# Tuning a minibinder against a MoaD/ThiS family protein

The target is a MoaD/ThiS family protein from Actinomycetota, possibly one domain of it.

Target sequence: MARVSVKLPVGMTTADGRREVECDAATVGEALEQAVVVEPRLKPRIFRDDGRMWAGVFLNGRNINAREGLATVLEDGDTMKVVPPISGG

The starting binder is a helical miniprotein of 93 residues: DNPIVEFAIELFEDAILQTLSLLNFVDRQPLKPSEKRYLKRKIRRALRQKKAKLKALKASPDASDPAVQEEINEVLEIMNDVENDIDDSLAAN

Co-folded model of the target and the binder:
Amino acid sequence: MARVSVKLPVGMTTADGRREVECDAATVGEALEQAVVVEPRLKPRIFRDDGRMWAGVFLNGRNINAREGLATVLEDGDTMKVVPPISGG
Amino acid sequence: DNPIVEFAIELFEDAILQTLSLLNFVDRQPLKPSEKRYLKRKIRRALRQKKAKLKALKASPDASDPAVQEEINEVLEIMNDVENDIDDSLAAN
């Protein structure tokens, strides 16, 4: 279990004005699930209806596809960035 | 807030996703290393052009709102991360 931050997509802030969500998770996939619980608007930005991830995800500046994808293990202080597909306004 | 500027920023995010998809596609192809390097350099050039356009948007009065400036900086940071990954991949050859 690690304490990590997930940066919100462009145009999205928390109710208290923050641009990130803090999560406790062991893996990237778990962190994204926790972020969706905190900010439900993230779910369609990250996942398709069938549950597949369609967003780009970076951990400490590296695309997780170069690692273990959603199974990539997290460490305390890690930062994640999410690049969603275009929302169309 | 200017909805046209916000839409433009989202288009630049989509360009990042397209770049990642192309890089992954190239890596999976049964191509010679030289052919992969050629394609990766072309992809990097296209990304650099998009980054230059986003920097121009950042300099525009239409994007002067500090919140919009922060959003543009975040997208530029991701573009830089992707460009560094491409550079690392090219240097490994």

The site combines the target's strand residues Lys7, Phe58, Lys81 and Val83 with loops carrying Val10, Arg19, Gly61, Arg62 and Pro84 to Ile86. The binder initially meets it with mostly hydrophobic contacts from helix 1 and several acidic side chains from helix 3.

All structures and outcomes here come from computed predictions, not measured affinities. Each round is compared with the working design, the best so far.

## Round 1: D14Q+E74D

Q: How should D14Q+E74D rank against the starting design in predicted binding?

A: Above it, so this becomes the working design. On helix 1, Asp14 only rests against target Ile86, whereas Gln14 hydrogen-bonds to the backbone of Pro84 and Ile86 and lies against Pro85 and Ile86. Its longer, neutral amide plausibly suits this loop. On helix 3, Asp74 keeps the salt bridge to target Lys7, gives up Arg19 and touches Lys81.

The pose shifts: binder Glu6 pairs with target Arg19 and binder Glu13 with target Lys81, while contacts around the target's Val10 and Gly11 are reshuffled. Neither substitution can take sole credit.

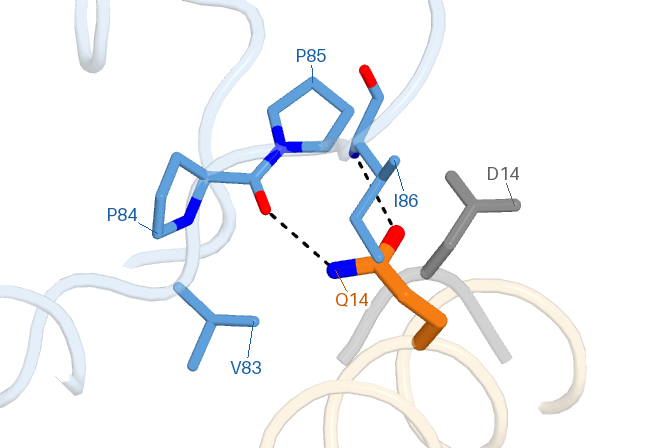
Close-up of D14Q, with the old binder side chain gray, the new one orange, and target Val83, Pro84, Pro85 and Ile86 blue. The close-ups each come from a single predicted structure, whose polar contacts are dashed; the text goes by what most predictions agree on, which may be fewer bonds.

## Round 2: Q14W+I78L

Q: Does Q14W+I78L do anything to predicted binding?

A: Yes, it weakens it greatly, and the pair is dropped. No reliable pose emerges. Tryptophan lacks the amide with which binder Gln14 engages the target backbone, and leucine reshapes binder position 78, where isoleucine fits against target Phe58, Gly61 and Lys81. Either could be responsible.

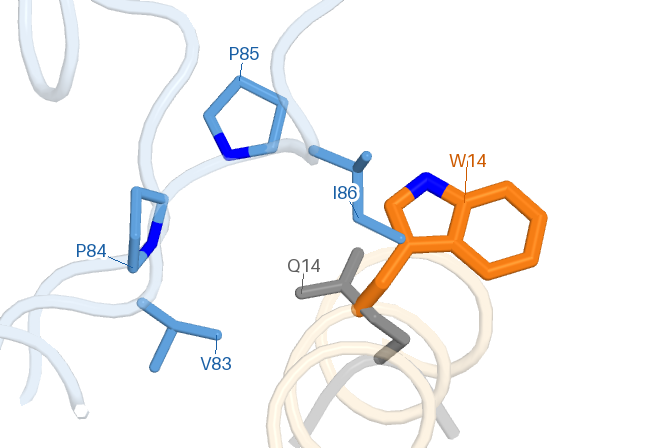
Q14W near target Val83, Pro84, Pro85 and Ile86.

## Round 3: P33S

Q: How would you characterise the predicted effect of P33S?

A: Neutral, so the working design keeps Pro33. This position lies on binder helix 2, where neither proline nor serine makes lasting contact with the target, which probably explains the indifference.

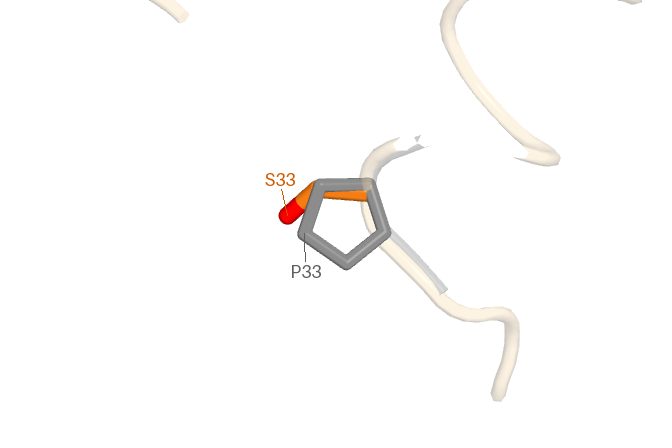
P33S, with no target residue close enough to draw.

## Round 4: Q14M+V75K

Q: What would you expect Q14M+V75K to do to binding strength?

A: Probably weaken it sharply; the pair is discarded. The complex cannot be modelled with confidence. Methionine is about as long as binder Gln14 but cannot reproduce its hydrogen bonds. Binder Val75, on helix 3, only grazes target Lys81, and a lysine there could bring like charges together. The two effects cannot be separated.

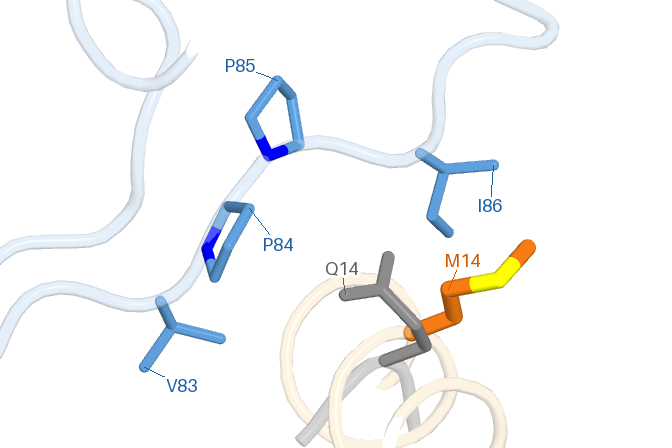
Q14M near target Val83, Pro84, Pro85 and Ile86.

## Round 5: E10V+Q14F

Q: If the working design acquires E10V+Q14F, which way does predicted binding move?

A: Steeply downward, so neither is kept. Again there is no trustworthy pose. Binder Glu10, on helix 1, lies against target Val10, and valine would shorten its reach. Phe14 offers the target backbone no side-chain hydrogen bonds. Every hydrophobic replacement of binder Gln14 has fared badly, suggesting that its amide matters, although each came with another substitution.

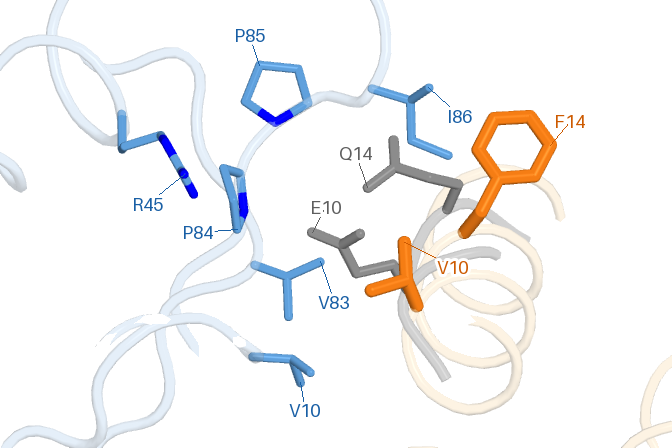
E10V and Q14F near target Val10, Arg45 and Val83 to Ile86.

## Round 6: L11S+A67L

Q: Is L11S+A67L predicted to bind better or worse than the working design?

A: Worse, and it is set aside. Binder Leu11, on helix 1, brushes target Ile86, and serine loses that touch. On helix 3, Leu67 meets target Arg19 just as alanine does, while binder Ile9 gains contact with target Val10. These small changes do not clearly explain the decline.

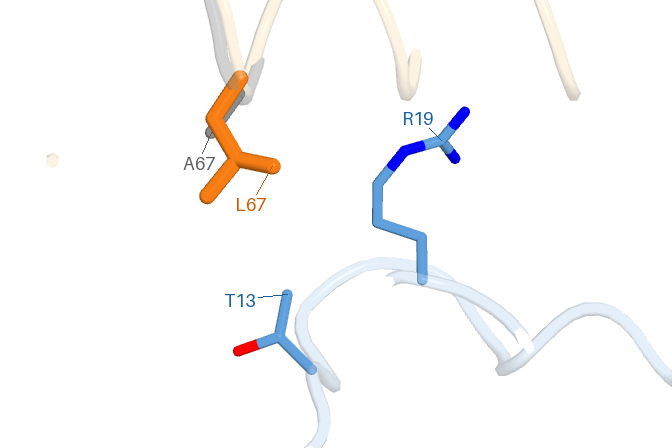
A67L near target Thr13 and Arg19, with the old binder laid onto the new pose.

## Round 7: E6Q+D74E

Q: Where should E6Q+D74E rank in predicted binding?

A: Below the working design, which stands. On helix 1, Gln6 stays against target Val10 but, being uncharged, loses the salt bridge to Arg19. Binder Glu74 still pairs with target Lys7, yet lacks aspartate's close fit against Lys7 and Lys81. A new bridge from binder Glu71 to target Lys81 apparently fails to compensate.

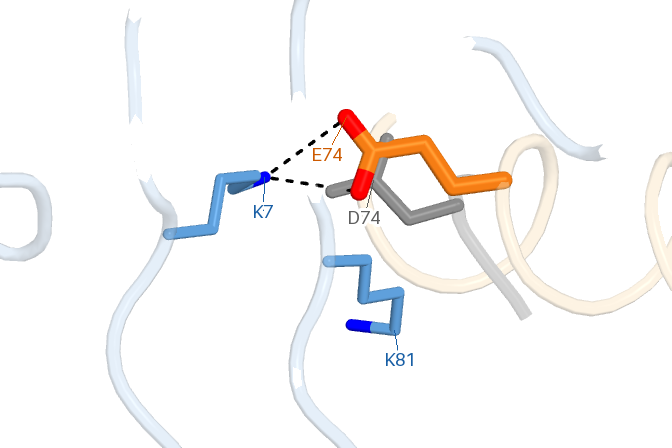
D74E near target Lys7 and Lys81.

## Round 8: D81Y

Q: Does D81Y change predicted binding at all?

A: Yes, it strengthens it, and Tyr81 joins the working design. Binder Asp81, on helix 3, sits against target Gly61 and Arg62 and forms a salt bridge with the latter. Tyrosine touches the same residues without the bridge. A broad ring may cover the exposed glycine and the arginine's side chain well enough to outweigh the lost charge pair.

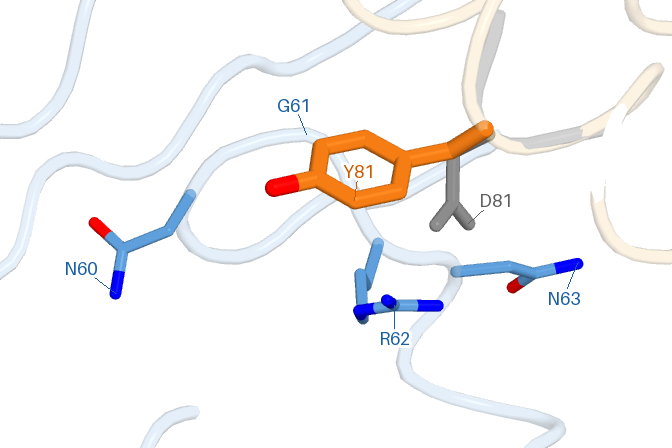
D81Y near target Asn60, Gly61, Arg62 and Asn63.

## Round 9: E10M+L17F

Q: How would you describe the predicted effect of E10M+L17F?

A: Strongly unfavourable, so the pair is rejected. Binder Glu10 now only skims target Arg45 and Ile86, whereas Met10 settles against Val10. On helix 1, Leu17 contacts target Val83 and Pro85; phenylalanine trades Val83 for Pro84. The pose shifts, breaking the salt bridges from binder Glu6 to target Arg19 and binder Glu13 to target Lys81. The bulkier ring may displace the helix, but this round cannot assign blame.

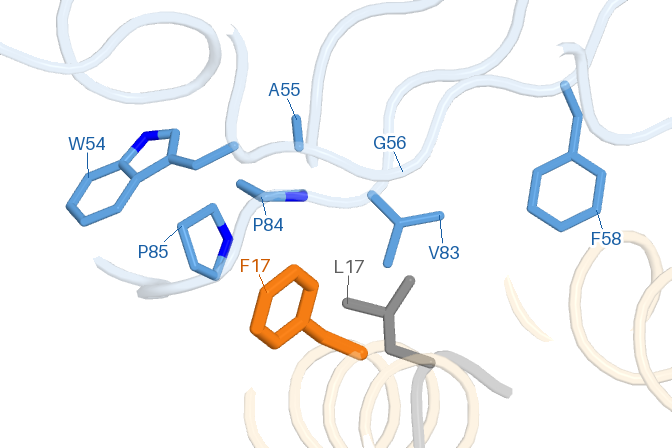
L17F near target Trp54, Ala55, Gly56, Phe58 and Val83 to Pro85.

## Round 10: E10D+D74K

Q: What is E10D+D74K expected to do to binding strength?

A: Probably weaken it severely, and neither substitution stays. No dependable pose is found. Binder Asp74 nestles against target Lys7 and Lys81, so a lysine there would turn attraction into repulsion. That seems a likelier cause than shortening the binder's loosely engaged Glu10, though neither is tested alone.

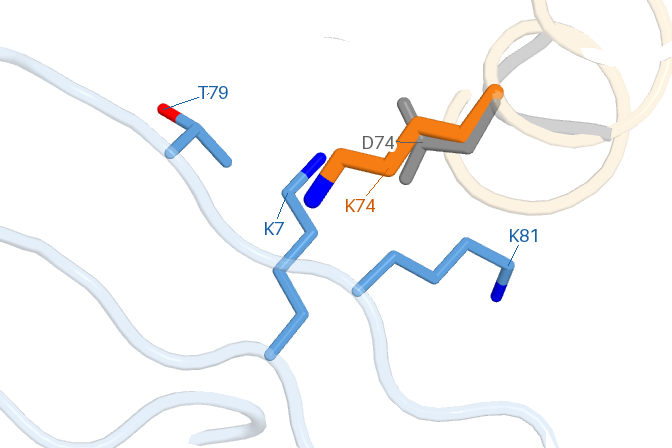
D74K near target Lys7, Thr79 and Lys81, with the variant laid onto the earlier design's pose.

## Round 11: L17A+E71Q

Q: Supposing the working design gains L17A+E71Q, where does predicted binding go?

A: Far down, so the working design is unchanged. Binder Ala17 keeps target Pro85 but no longer reaches Val83. On helix 3, Glu71 touches target Val10 and forms a salt bridge with Arg19; glutamine merely leans on Arg19. The pose slips, and binder Glu6 and Glu13 lose their bridges too. Both larger and smaller residues at binder position 17 have now lost target Val83, hinting that leucine is the size that fits.

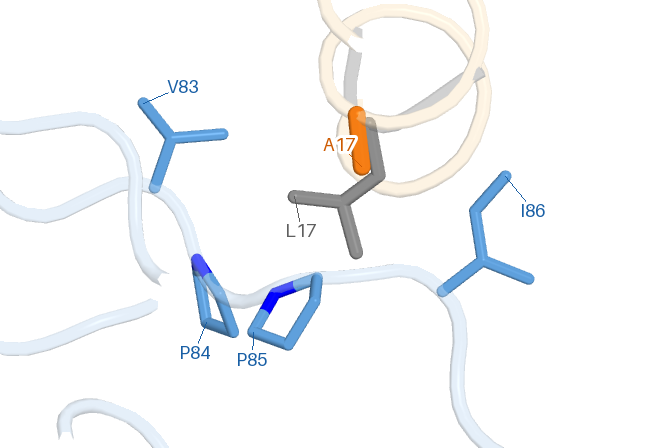
L17A near target Val83 to Ile86, with the old binder laid onto the new pose.

## Round 12: E71D

Q: Would E71D be modelled as binding better or worse?

A: Neither, so Glu71 stays. Binder Asp71 preserves the contact with target Val10 and the salt bridge to Arg19, suggesting that either acid serves. Binder Glu6 loses its own bridge to that arginine at no evident cost.

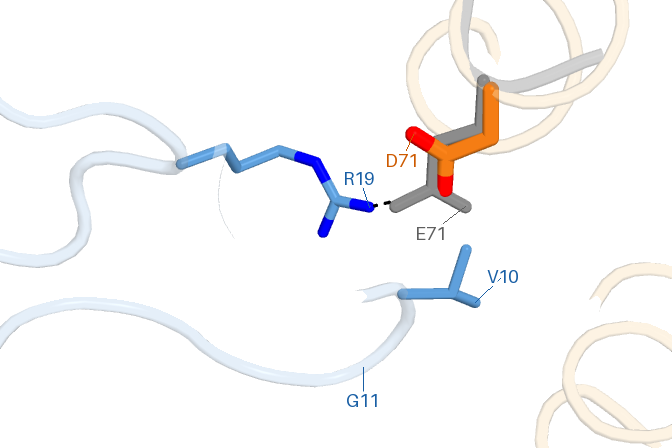
E71D near target Val10, Gly11 and Arg19.

## Round 13: L20F+Y81H

Q: How should L20F+Y81H rank in predicted binding?

A: Level with the working design, which is retained. On helix 1, Phe20 keeps leucine's contact with target Phe58 and adds Asn63. Binder His81 covers target Gly61 and Arg62 as tyrosine does. This is consistent with a flat ring suiting that loop, although the substitutions could offset each other.

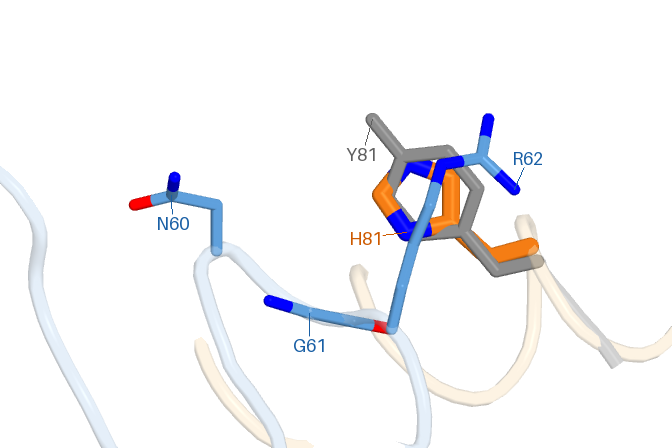
Y81H near target Asn60, Gly61 and Arg62.

## Round 14: I16Y+I78D

Q: Does I16Y+I78D make any difference to predicted binding?

A: Yes, it weakens it drastically and is discarded. Binder Ile16, on helix 1, and Ile78, on helix 3, both press against target Phe58. The variant adopts a different pose in which neither new residue holds the target. A charged aspartate and a bulky tyrosine probably disrupt this hydrophobic cluster, in unknown proportions.

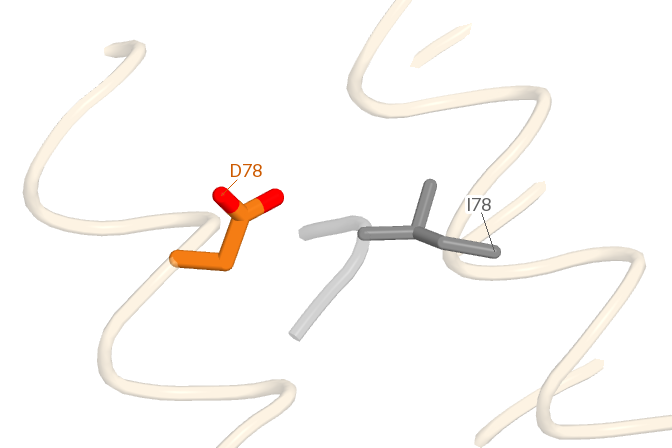
I78D, with the old binder laid onto the new pose and no target residue close enough to draw.

## Round 15: E13N+E71D

Q: How would you characterise the predicted effect of E13N+E71D?

A: Very unfavourable, and the pair is dropped. On helix 1, Asn13 still touches target Val83 but loses glutamate's salt bridge to Lys81. Binder Asp71 keeps its contacts and adds a hydrogen bond to the backbone of target Gly11. Elsewhere, binder Glu70 replaces Glu6 at target Arg19, and binder Ile16 leaves target Phe58. Since E71D alone is neutral, E13N is the likely cause.

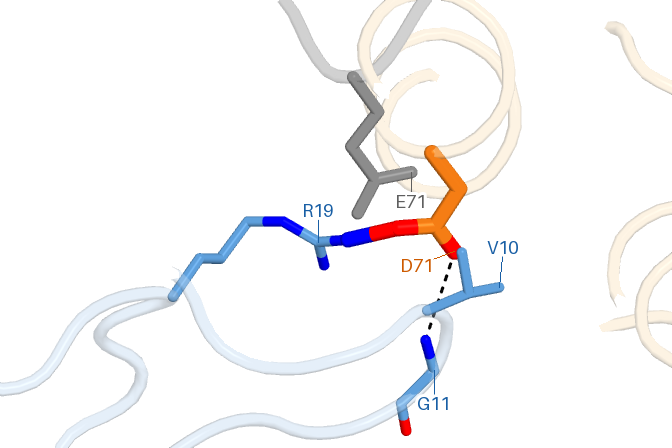
E71D near target Val10, Gly11 and Arg19.

## Round 16: E13L+Y81K

Q: What would you expect of E13L+Y81K for binding strength?

A: Probably a large drop, so neither is adopted. Binder Leu13 keeps target Val83 but, like asparagine, cannot pair with Lys81. The binder's new Lys81 retains target Gly61 and Arg62 and hydrogen-bonds to the Asn60 backbone, yet places positive charge beside an arginine. Binder Gln14 also loses its hydrogen bond to target Ile86. Both substitutions worsen the charge match, so either may contribute.

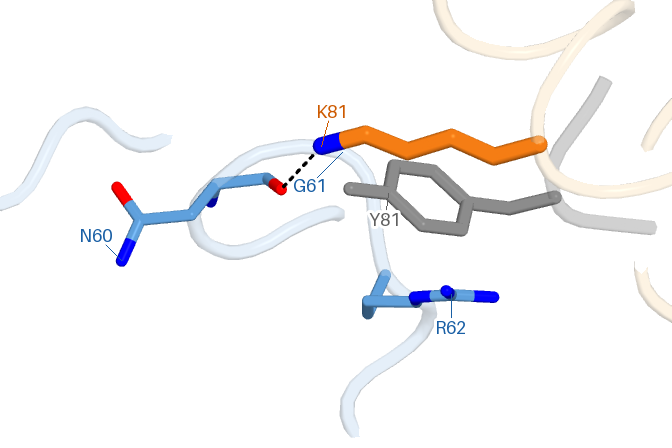
Y81K near target Asn60, Gly61 and Arg62.

## Round 17: E6H+E71D

Q: If the working design takes on E6H+E71D, which way does predicted binding move?

A: Probably nowhere, and the working design stands. Binder His6 stays against target Val10 without bridging to Arg19, while binder Asp71 keeps both of those contacts. The bridge from position 6 thus looks dispensable, which points toward D74E as the likelier problem in round 7.

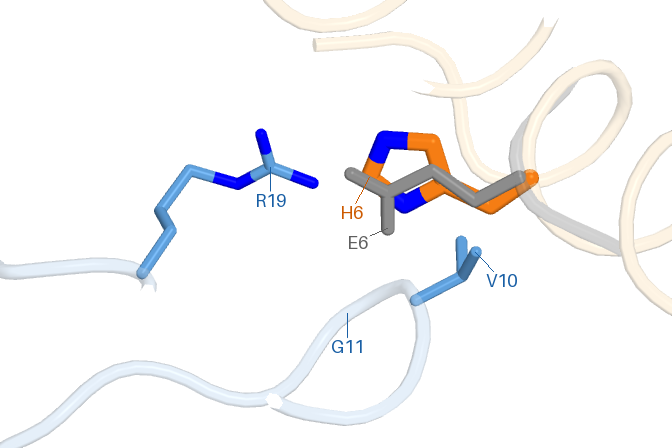
E6H near target Val10, Gly11 and Arg19.

## Round 18: E10M+A67N

Q: Is E10M+A67N predicted to bind better or worse?

A: Better, and both are carried forward. Binder Met10 exchanges glutamate's glancing contacts with target Arg45 and Ile86 for a hydrophobic contact with Val10. Binder Asn67 lies against target Arg19, as alanine does. The methionine offers the clearer explanation, though it is not isolated. Its presence here also suggests that L17F drives the loss in round 9.

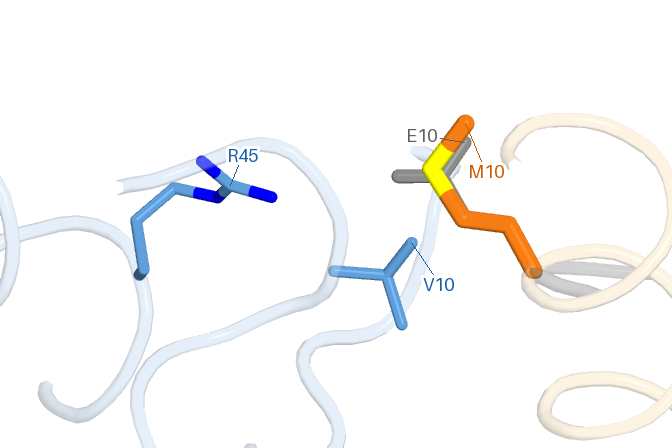
E10M near target Val10 and Arg45.

## The resulting design

The best design overall carries E10M+D14Q+A67N+E74D+D81Y. It has a confidently modelled interface and is predicted to bind far better than the start.

Final sequence: DNPIVEFAIMLFEQAILQTLSLLNFVDRQPLKPSEKRYLKRKIRRALRQKKAKLKALKASPDASDPNVQEEINDVLEIMNYVENDIDDSLAAN

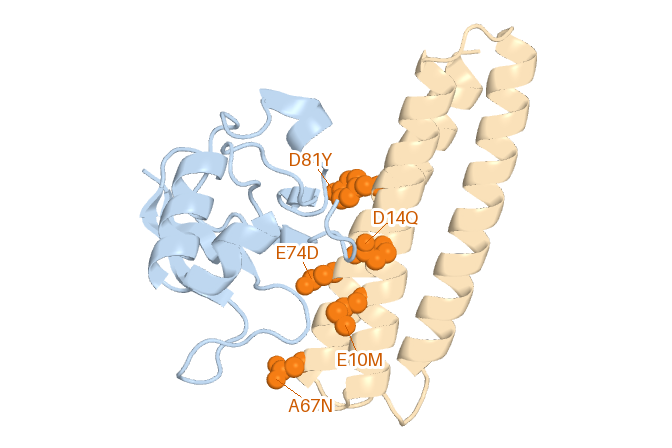
The whole final complex, with the target pale blue, the binder pale orange and side chains that differ from the start as orange spheres.

## What this target wants

The predictions favor a hydrophobic centre, with binder Ile16, Leu20 and Ile78 around target Phe58, and binder Leu17 on target Val83 and Pro85. Beside it, they favor glutamine at binder position 14 for the backbone of target Pro84 and Ile86, a ring at position 81 over target Gly61 and Arg62, and probably methionine at position 10 against target Val10.

The target's basic residues appear to want acidic partners: binder Glu13 for Lys81, Asp74 for Lys7, and either acid at position 71 for Arg19. Binder Glu70 and Asp85 also pair with target Lys7 and Arg62, respectively, but neither is varied.

The predictions disfavor hydrophobic residues at binder position 14, resizing Leu17, replacing Ile78, neutralising Glu13, and placing lysine at 74, 75 or 81, near the target's positive charges. These warnings come from paired substitutions, so each remains an inference.